Tuning a nanobody against a DUF721 domain protein

Let's begin with a methionine. It sits at the end of a helix on our target, a DUF721 domain-containing protein from Bacteroidota, in a site that mixes greasy side chains with lysines and glutamates. The structures and outcomes we discuss all come from computer prediction, and none from measurement.

Here is the target: MGKGNEYTLKEAIEAMLHAYKLDGKLSEVKLIGTWEKVMGPAIQKYTRKIFIRNRVLYVELASAVLREELSYGKSKIVQSLNEECGGQIIDDIVLT

And here is the starting nanobody: EVQLVESGGGLVQAGGSLRLSCVASGITSNLFNQAWYRQPPGNERDWVATIVNGLPLYADSVKGRFTVSRDNAKNTLYLQMNSLEPEDTATYYCWDVFGMIWGQGTLVTVSS

Computed backbone of the complex, before any changes:
């Protein structure tokens, strides 16, 4: 258990955490990249800004009417995006 | 499980009109975001029009000529196509965006 053992275990844990954090970041990029595929080109045309923060997808839309209509299907949107990416990447969507 | 069946395609002369229908059956829990696509002979599928909970959106090539609408009581999506041009010749598909399900298609041929 000496210092070398503790140092090696810490290095292994840090490497695993770095890889895990990088994998999570890549999953977020993948999900954002599938927005047009899942929502279609019409909605993509009205999308001004899209990003993920704290497992919430934020989407700024250029149309208040489209934003309101999409708000009725938020849970389905979240489900469809996660399914396309093969995981549980986001928990919620905020339309601004 | 949702099934989509398109109908209303056929042969029409340029300048003519045609109305397509897409009837949804089965589990129709979310027909909120539906679209029409078309696949010209030998080409890829192109987006035509989308309806989001009643809000219609159109590709530039059909804006002003085509009208998408939905009759929720009949679970039917419509595409009214006016001023048809030979370039509109394609197999037209109904698409349920969230269900990611296509219909089988209906052929529209516009002769010059």
């Amino acid at each position: 258990m000496g210092k070398g053992n503790e140092y090696t275990l810490k290095e292994a844990i840090e490497a695993m955490l770095h890889a895990y954090k990088l994998d999570g970041k890549l999953s977020e990029v993948k999900l954002i990249g599938t927005w047009e595929k899942v929502m279609g080109p019409a909605i993509q045309k009205y999308t001004r800004k899209i990003f993920i923060r704290n497992r919430v997808l934020y989407v700024e839309l250029a149309s208040a009417v489209l934003r309101e209509e999409l708000s009725y299907g938020k849970s389905k949107i979240v489900q469809s995006l996660n399914e396309e990416c093969g995981g549980q990447i986001i928990d919620d969507i905020v339309l601004t | 499980e949702v099934q989509l069946v398109e109908s209303g395609g056929g042969l029409v002369q340029a300048g003519g009109s045609l109305r397509l229908s897409c009837v949804a059956s089965g589990i129709t829990s979310n027909l909120f975001n539906q679209a029409w696509y078309r696949q010209p002979p030998g080409n890829e599928r192109d987006w035509v029009a989308t309806i989001v909970n009643g809000l219609p959106l159109y590709a530039d090539s059909v804006k002003g000529r085509f009208t998408v609408s939905r009759d929720n009581a009949k679970n039917t999506l419509y595409l009214q196509m006016n001023s048809l041009e030979p370039e509109d010749t394609a197999t037209y598909y109904c698409w349920d965006v969230f269900g990611m399900i296509w219909g089988q298609g209906t052929l529209v041929t516009v002769s010059s």

Our methionine is the target's Met39. Numbering runs straight along each chain, without an antibody scheme. Each step makes substitutions in the best design so far, which we call the template.

Step 1. We try F32D/L57F/F98Q, spanning the binder's three CDR loops. Phe32 in CDR1 rests on target Glu69, Leu70 and Gly73, Leu57 in CDR2 on Ala42, and Phe98 in CDR3 on Met39 and Lys76. Given these substitutions, we would expect diminished binding. The variant cannot be placed reliably, perhaps because polar groups replace rings that cover nonpolar surface.

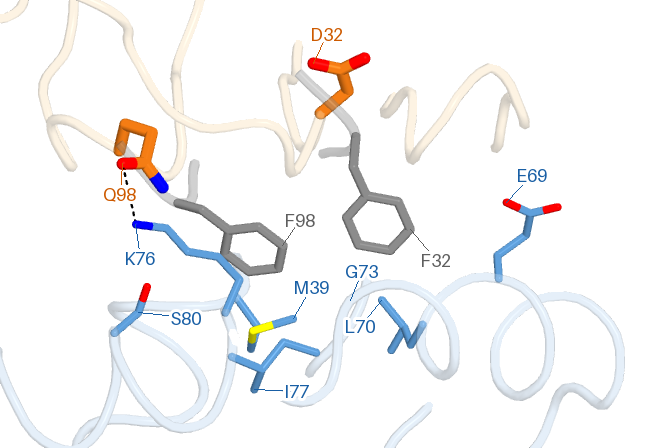
F98Q and F32D near target Met39, Leu70 and Lys76, with old side chains gray, new ones orange and target residues blue. The close-ups each come from a single predicted structure, whose polar contacts are dashed; only those that persist from model to model count as bonds in the text.

Step 2. Next comes N30R/F98M. The binder's Asn30, in CDR1, grazes target Lys76, which Phe98 also contacts. This variant shows poorer predicted binding. Its position is uncertain, and although arginine might repel Lys76, we cannot separate that from the loss of the ring.

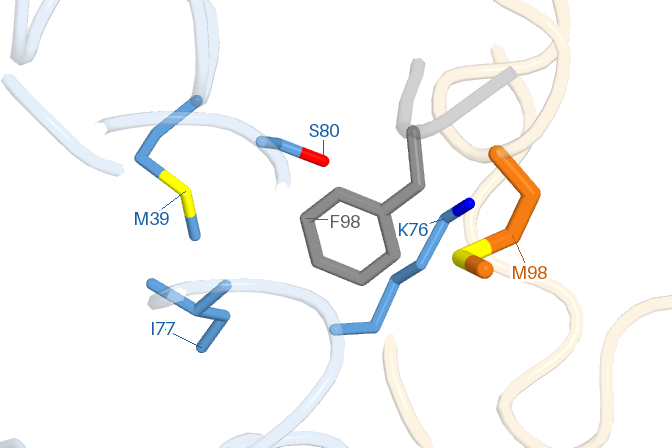
F98M laid onto the template's pose, near target Met39 and Lys76.

Step 3. N30D/F98L/G99R changes those same neighbours of target Lys76, plus the binder's Gly99, a CDR3 residue with no lasting contact. When these enter the template, predicted binding declines. There is no dependable pose to tell us which substitution is responsible.

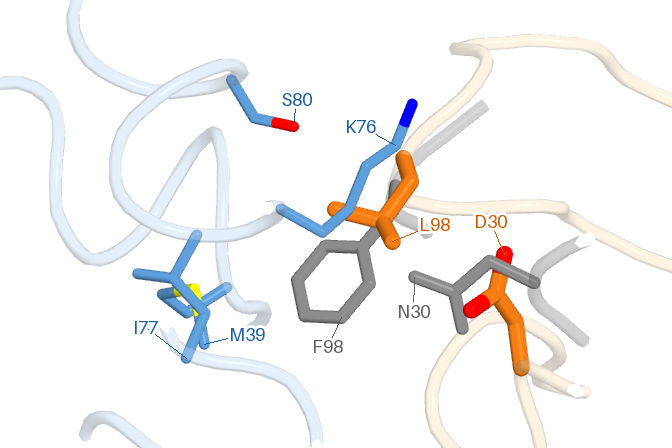
F98L and N30D laid onto the template's pose, near target Met39, Lys76 and Ser80.

Step 4. Now take F32H alone, changing the binder ring that lies against target Glu69, Leu70 and Gly73. Given histidine here, binding is expected to weaken. No clear arrangement emerges, but this patch plausibly prefers a larger, less polar ring.

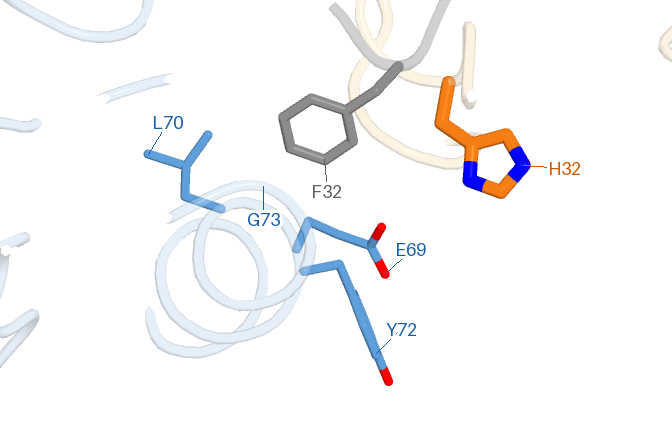
F32H beside target Glu69, Leu70, Tyr72 and Gly73.

Step 5. F98L, also alone, replaces the binder ring on target Met39 and Lys76. The leucine variant shows poorer computed binding. It has no settled pose, so we can only suppose that, in this template, a smaller side chain anchors CDR3 less well.

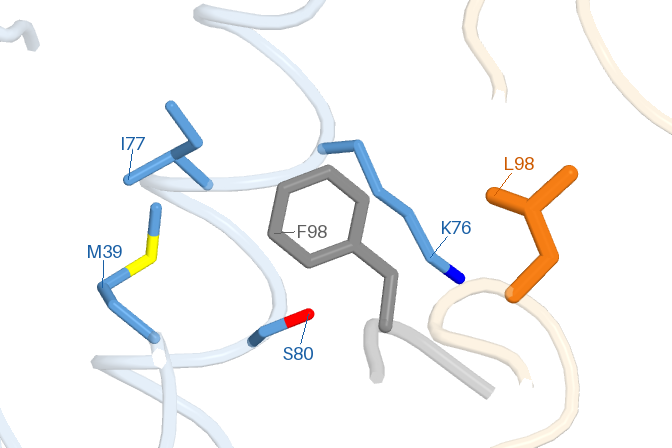
F98L laid onto the template's pose, near target Met39, Lys76 and Ile77.

Step 6. We move to CDR2 with T50V/N53L. Thr50 sits against target Ala42, and Asn53 hydrogen-bonds to target Glu69. When we introduce the pair, modelled binding declines. The pose is unreliable, but leucine's side chain cannot make that hydrogen bond, which may be part of the cost.

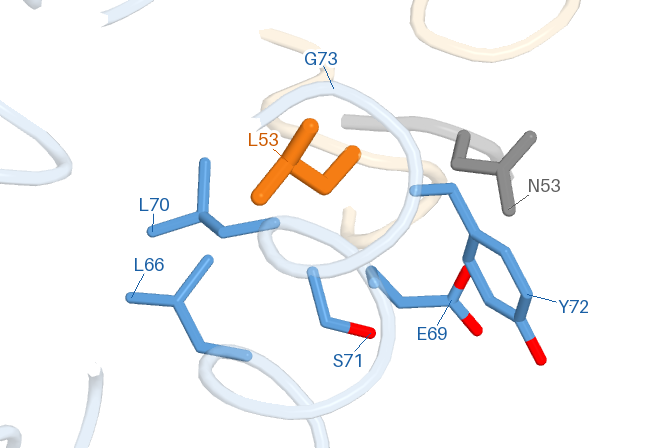
N53L laid onto the template's pose, near target Leu66, Glu69 and Leu70.

Step 7. Still on the starting design, we try N30D, where the asparagine brushes target Lys76. Given aspartate, we would expect improved binding, and this becomes the template. Asp30 only skims target Tyr72. Meanwhile the binder's Leu31 settles onto Leu70, Gly73 and Ile77, its Phe32 leaves Leu70 and Gly73, and its Val52 leaves Leu70. The benefit may therefore come from reseating CDR1.

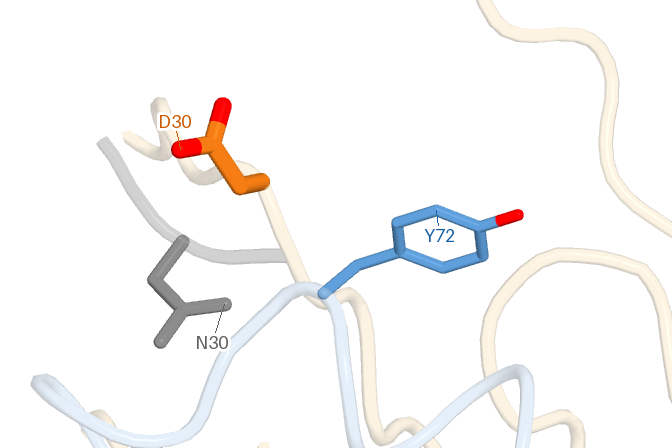
N30D near target Tyr72, with the old binder laid onto the new pose.

Step 8. Consider D30F/L57Y/Y58D. The binder's Asp30 lies lightly on target Tyr72, Leu57 now meets Ala42 and Tyr46, and Tyr58 in CDR2 just reaches Lys45. This variant shows far poorer predicted binding. We get no trustworthy pose, but giving up the helpful aspartate probably contributes, and tyrosine at 57 could crowd its neighbours.

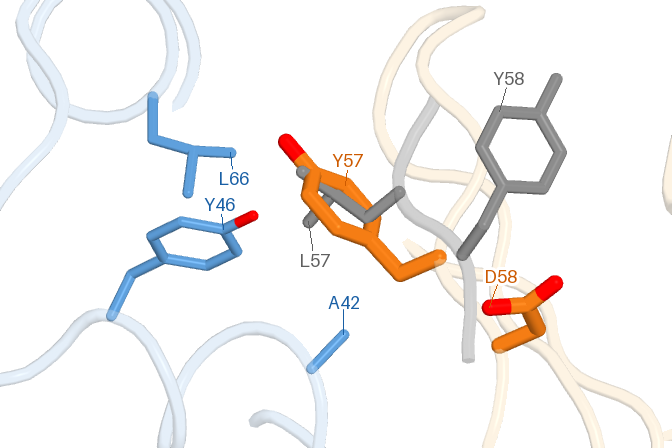
L57Y and Y58D with target Ala42, Tyr46 and Leu66.

Step 9. We turn to N33L/G54R. Asn33 in CDR1 hydrogen-bonds to the backbone of target Met39, while Gly54 in CDR2 has no regular partner. When both enter the template, predicted binding improves, and we keep them. Leu33 nestles against target Met39 and Ile43, and Arg54 grazes Glu69. The binder's Val52 and Asn53 gain packing around Glu69, though its Leu31 releases Leu70 and Ile77, and its Val97 releases Met39. Covering greasy surface with leucine is a likely reason, but arginine may share the credit.

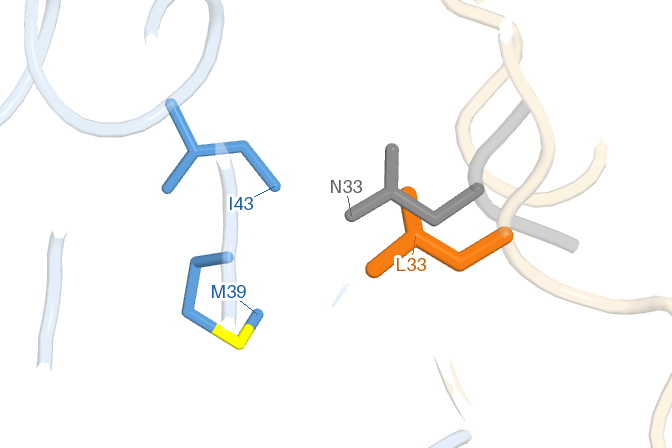
N33L beside target Met39 and Ile43.

Step 10. Next is F32Y/F98I. In this template, the binder's Phe32 lies on target Leu70, Tyr72 and Gly73, and its Phe98 on Lys76 and Ile77. Given this pair, expected binding is diminished. Ile98 keeps Lys76 and adds a backbone hydrogen bond to Ser80, but loses Ile77. Tyr32 holds no steady contact, although nearby CDR1 residues gain some. Its hydroxyl may be hard to accommodate on that patch.

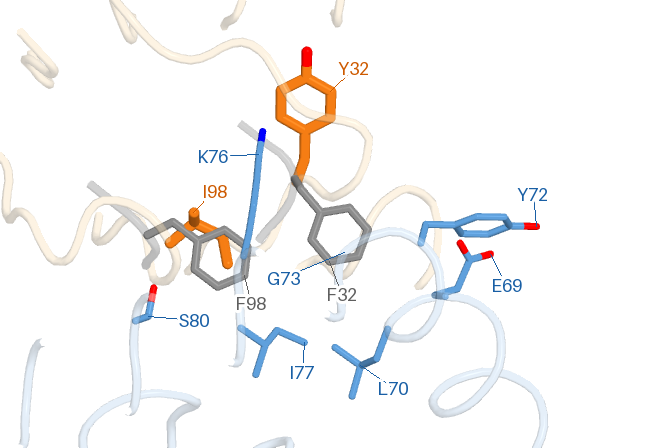
F98I and F32Y with target Leu70, Tyr72, Lys76 and Ser80.

Step 11. N53T/R54Y alters binder residues facing target Glu69, with Asn53 hydrogen-bonded to it and Arg54 just in reach. The variant shows much poorer modelled binding. Both newcomers merely brush Glu69, and new CDR3 packing on target Lys37 and Met39 does not compensate. Threonine may be too short for the hydrogen bond, and tyrosine removes a positive charge near the glutamate.

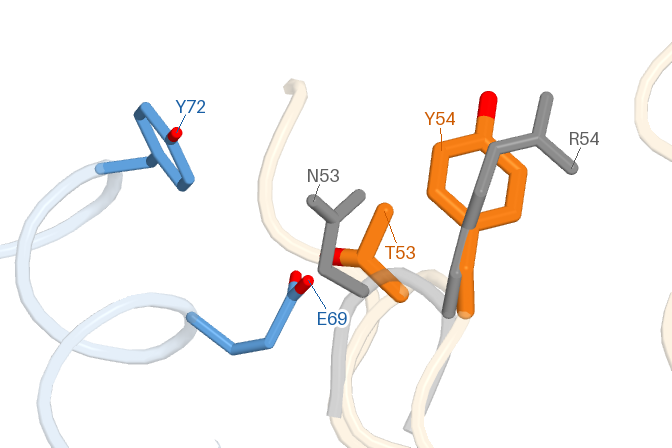
N53T and R54Y beside target Glu69 and Tyr72.

Step 12. In L33Y/Y58S, we replace the binder's leucine on target Met39 and Ile43, and its tyrosine at the edge of Lys45. When these go in, computed binding declines. Yet Tyr33 keeps the packing, adds Leu70 and hydrogen-bonds to the Met39 backbone. The binder's Val52 and Asn53 lose packing on Ile43 and Glu69, respectively, so the bigger ring may displace CDR2, though Ser58 could matter too.

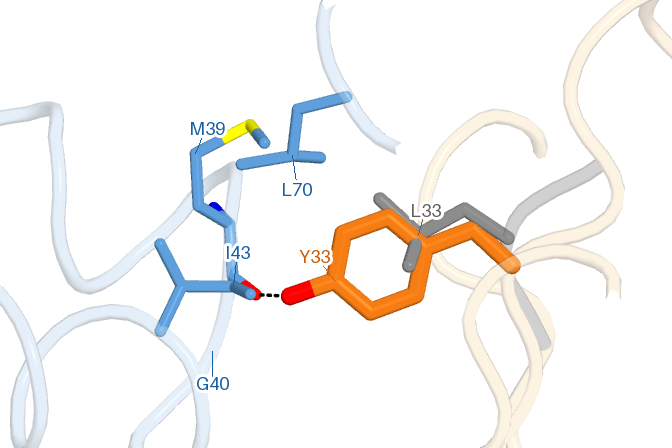
L33Y among target Met39, Gly40, Ile43 and Leu70.

Step 13. L33V changes only that leucine on target Met39 and Ile43. Given valine, we would expect weaker binding. Val33 scarcely reaches Met39, Ile43 or Leu70, and extra packing by the binder's Leu31 and Phe98 does not offset this. Being hydrophobic seems insufficient without the length.

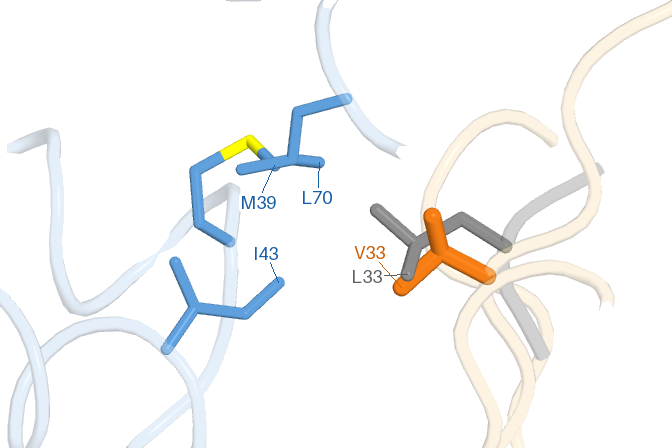
L33V beside target Met39, Ile43 and Leu70.

Step 14. Now we try F98L/G99K/M100K in CDR3. Phe98 leans on target Lys76 and Ile77, Gly99 has no consistent contact, and Met100 skims Glu84. This variant shows better predicted binding and becomes the template. Leu98 retains its predecessor's partners and adds target Ser80, through packing and a backbone hydrogen bond. Lys100 hydrogen-bonds to Ser80 and forms a salt bridge with Glu84, Lys99 stays free, and the binder's Val97 regains Met39. Since F98L alone fares worse in step 5, Lys100 is an appealing explanation, but it is not tested separately and the template differs.

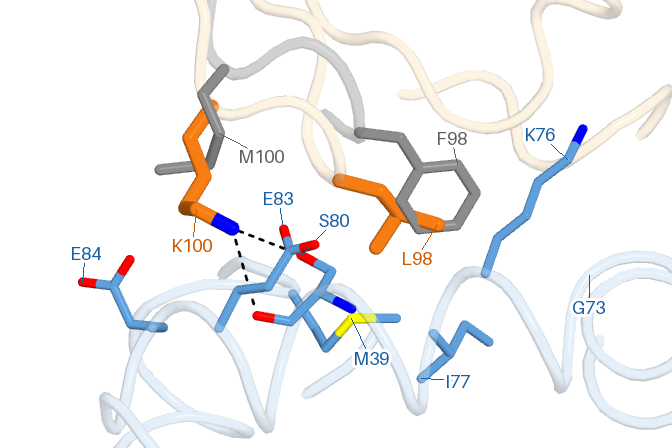
F98L and M100K with target Lys76, Ile77, Ser80 and Glu84.

Step 15. T28G removes a CDR1 side chain that has no stable hold on the target. When it is introduced, predicted binding holds roughly steady, and the template keeps threonine. Gly28 is similarly unengaged. The binder's Arg54 gains a salt bridge to target Glu69, and its Lys63 parts from the like-charged Lys45, but these shifts bring no clear benefit.

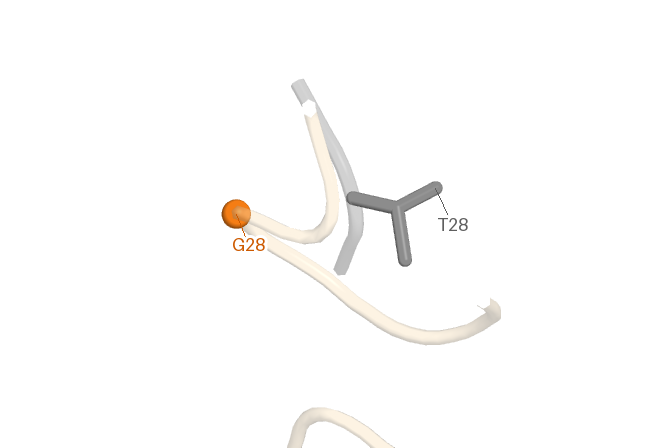
T28G, with no target residue close enough to draw.

Step 16. Take T50H/V97N/L98S. The binder's Thr50 grazes target Ala42, Val97 covers Val38 and Met39, and Leu98 meets Lys76, Ile77 and Ser80. Given these substitutions, we would expect greatly diminished binding. His50 and Asn97 hydrogen-bond to the target backbone at Met39 and Val38, respectively, but position 97 loses Met39 and Ser98 only brushes Lys76. The new polar bonds apparently cannot repay the lost CDR3 packing.

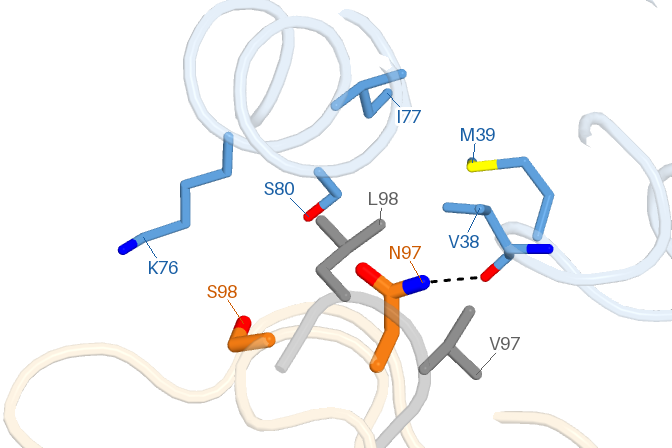
L98S and V97N with target Val38, Met39, Lys76, Ile77 and Ser80.

Our best design, then, comes from step 14. It carries N30D/N33L/G54R/F98L/G99K/M100K, has a confidently modelled interface, and is predicted to bind far better than the start.

Here is its sequence: EVQLVESGGGLVQAGGSLRLSCVASGITSDLFLQAWYRQPPGNERDWVATIVNRLPLYADSVKGRFTVSRDNAKNTLYLQMNSLEPEDTATYYCWDVLKKIWGQGTLVTVSS

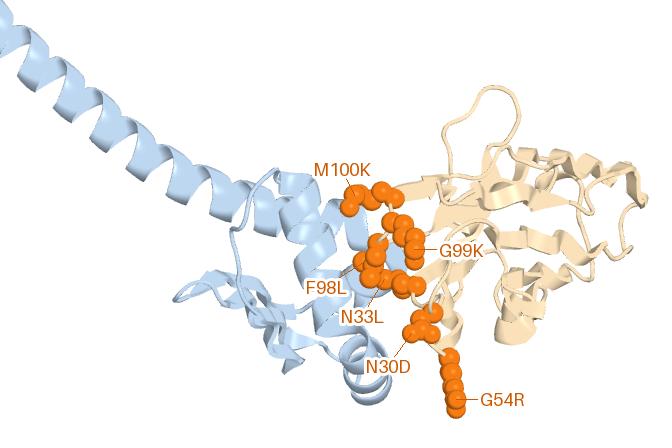
The whole final complex, with the target pale blue, the binder pale orange and side chains that differ from the start as orange spheres.

So what does this target want? Around its Val38, Met39 and Ile43, the predictions favor hydrophobic cover from the binder's Leu33 and Val97, with Trp47 and Leu57 next door on Ala42. Along the target helix bearing Glu69 and Leu70, they favor Phe32, Val52 and Leu55 for packing, and a hydrogen-bond donor, Asn53, for the glutamate. Aspartate is preferred at binder position 30, despite making little contact. In CDR3, they favor a hydrophobic residue at 98 against target Lys76 and Ile77, with leucine succeeding in the company of Lys100, which reaches Ser80 and Glu84.

The predictions discourage more polar side chains at binder positions 32, 97 and 98, a shorter or bulkier one than leucine at 33, and losing the hydrogen bond from 53. Several of those warnings rest on combined substitutions, so the clearest are against histidine at 32 and valine at 33.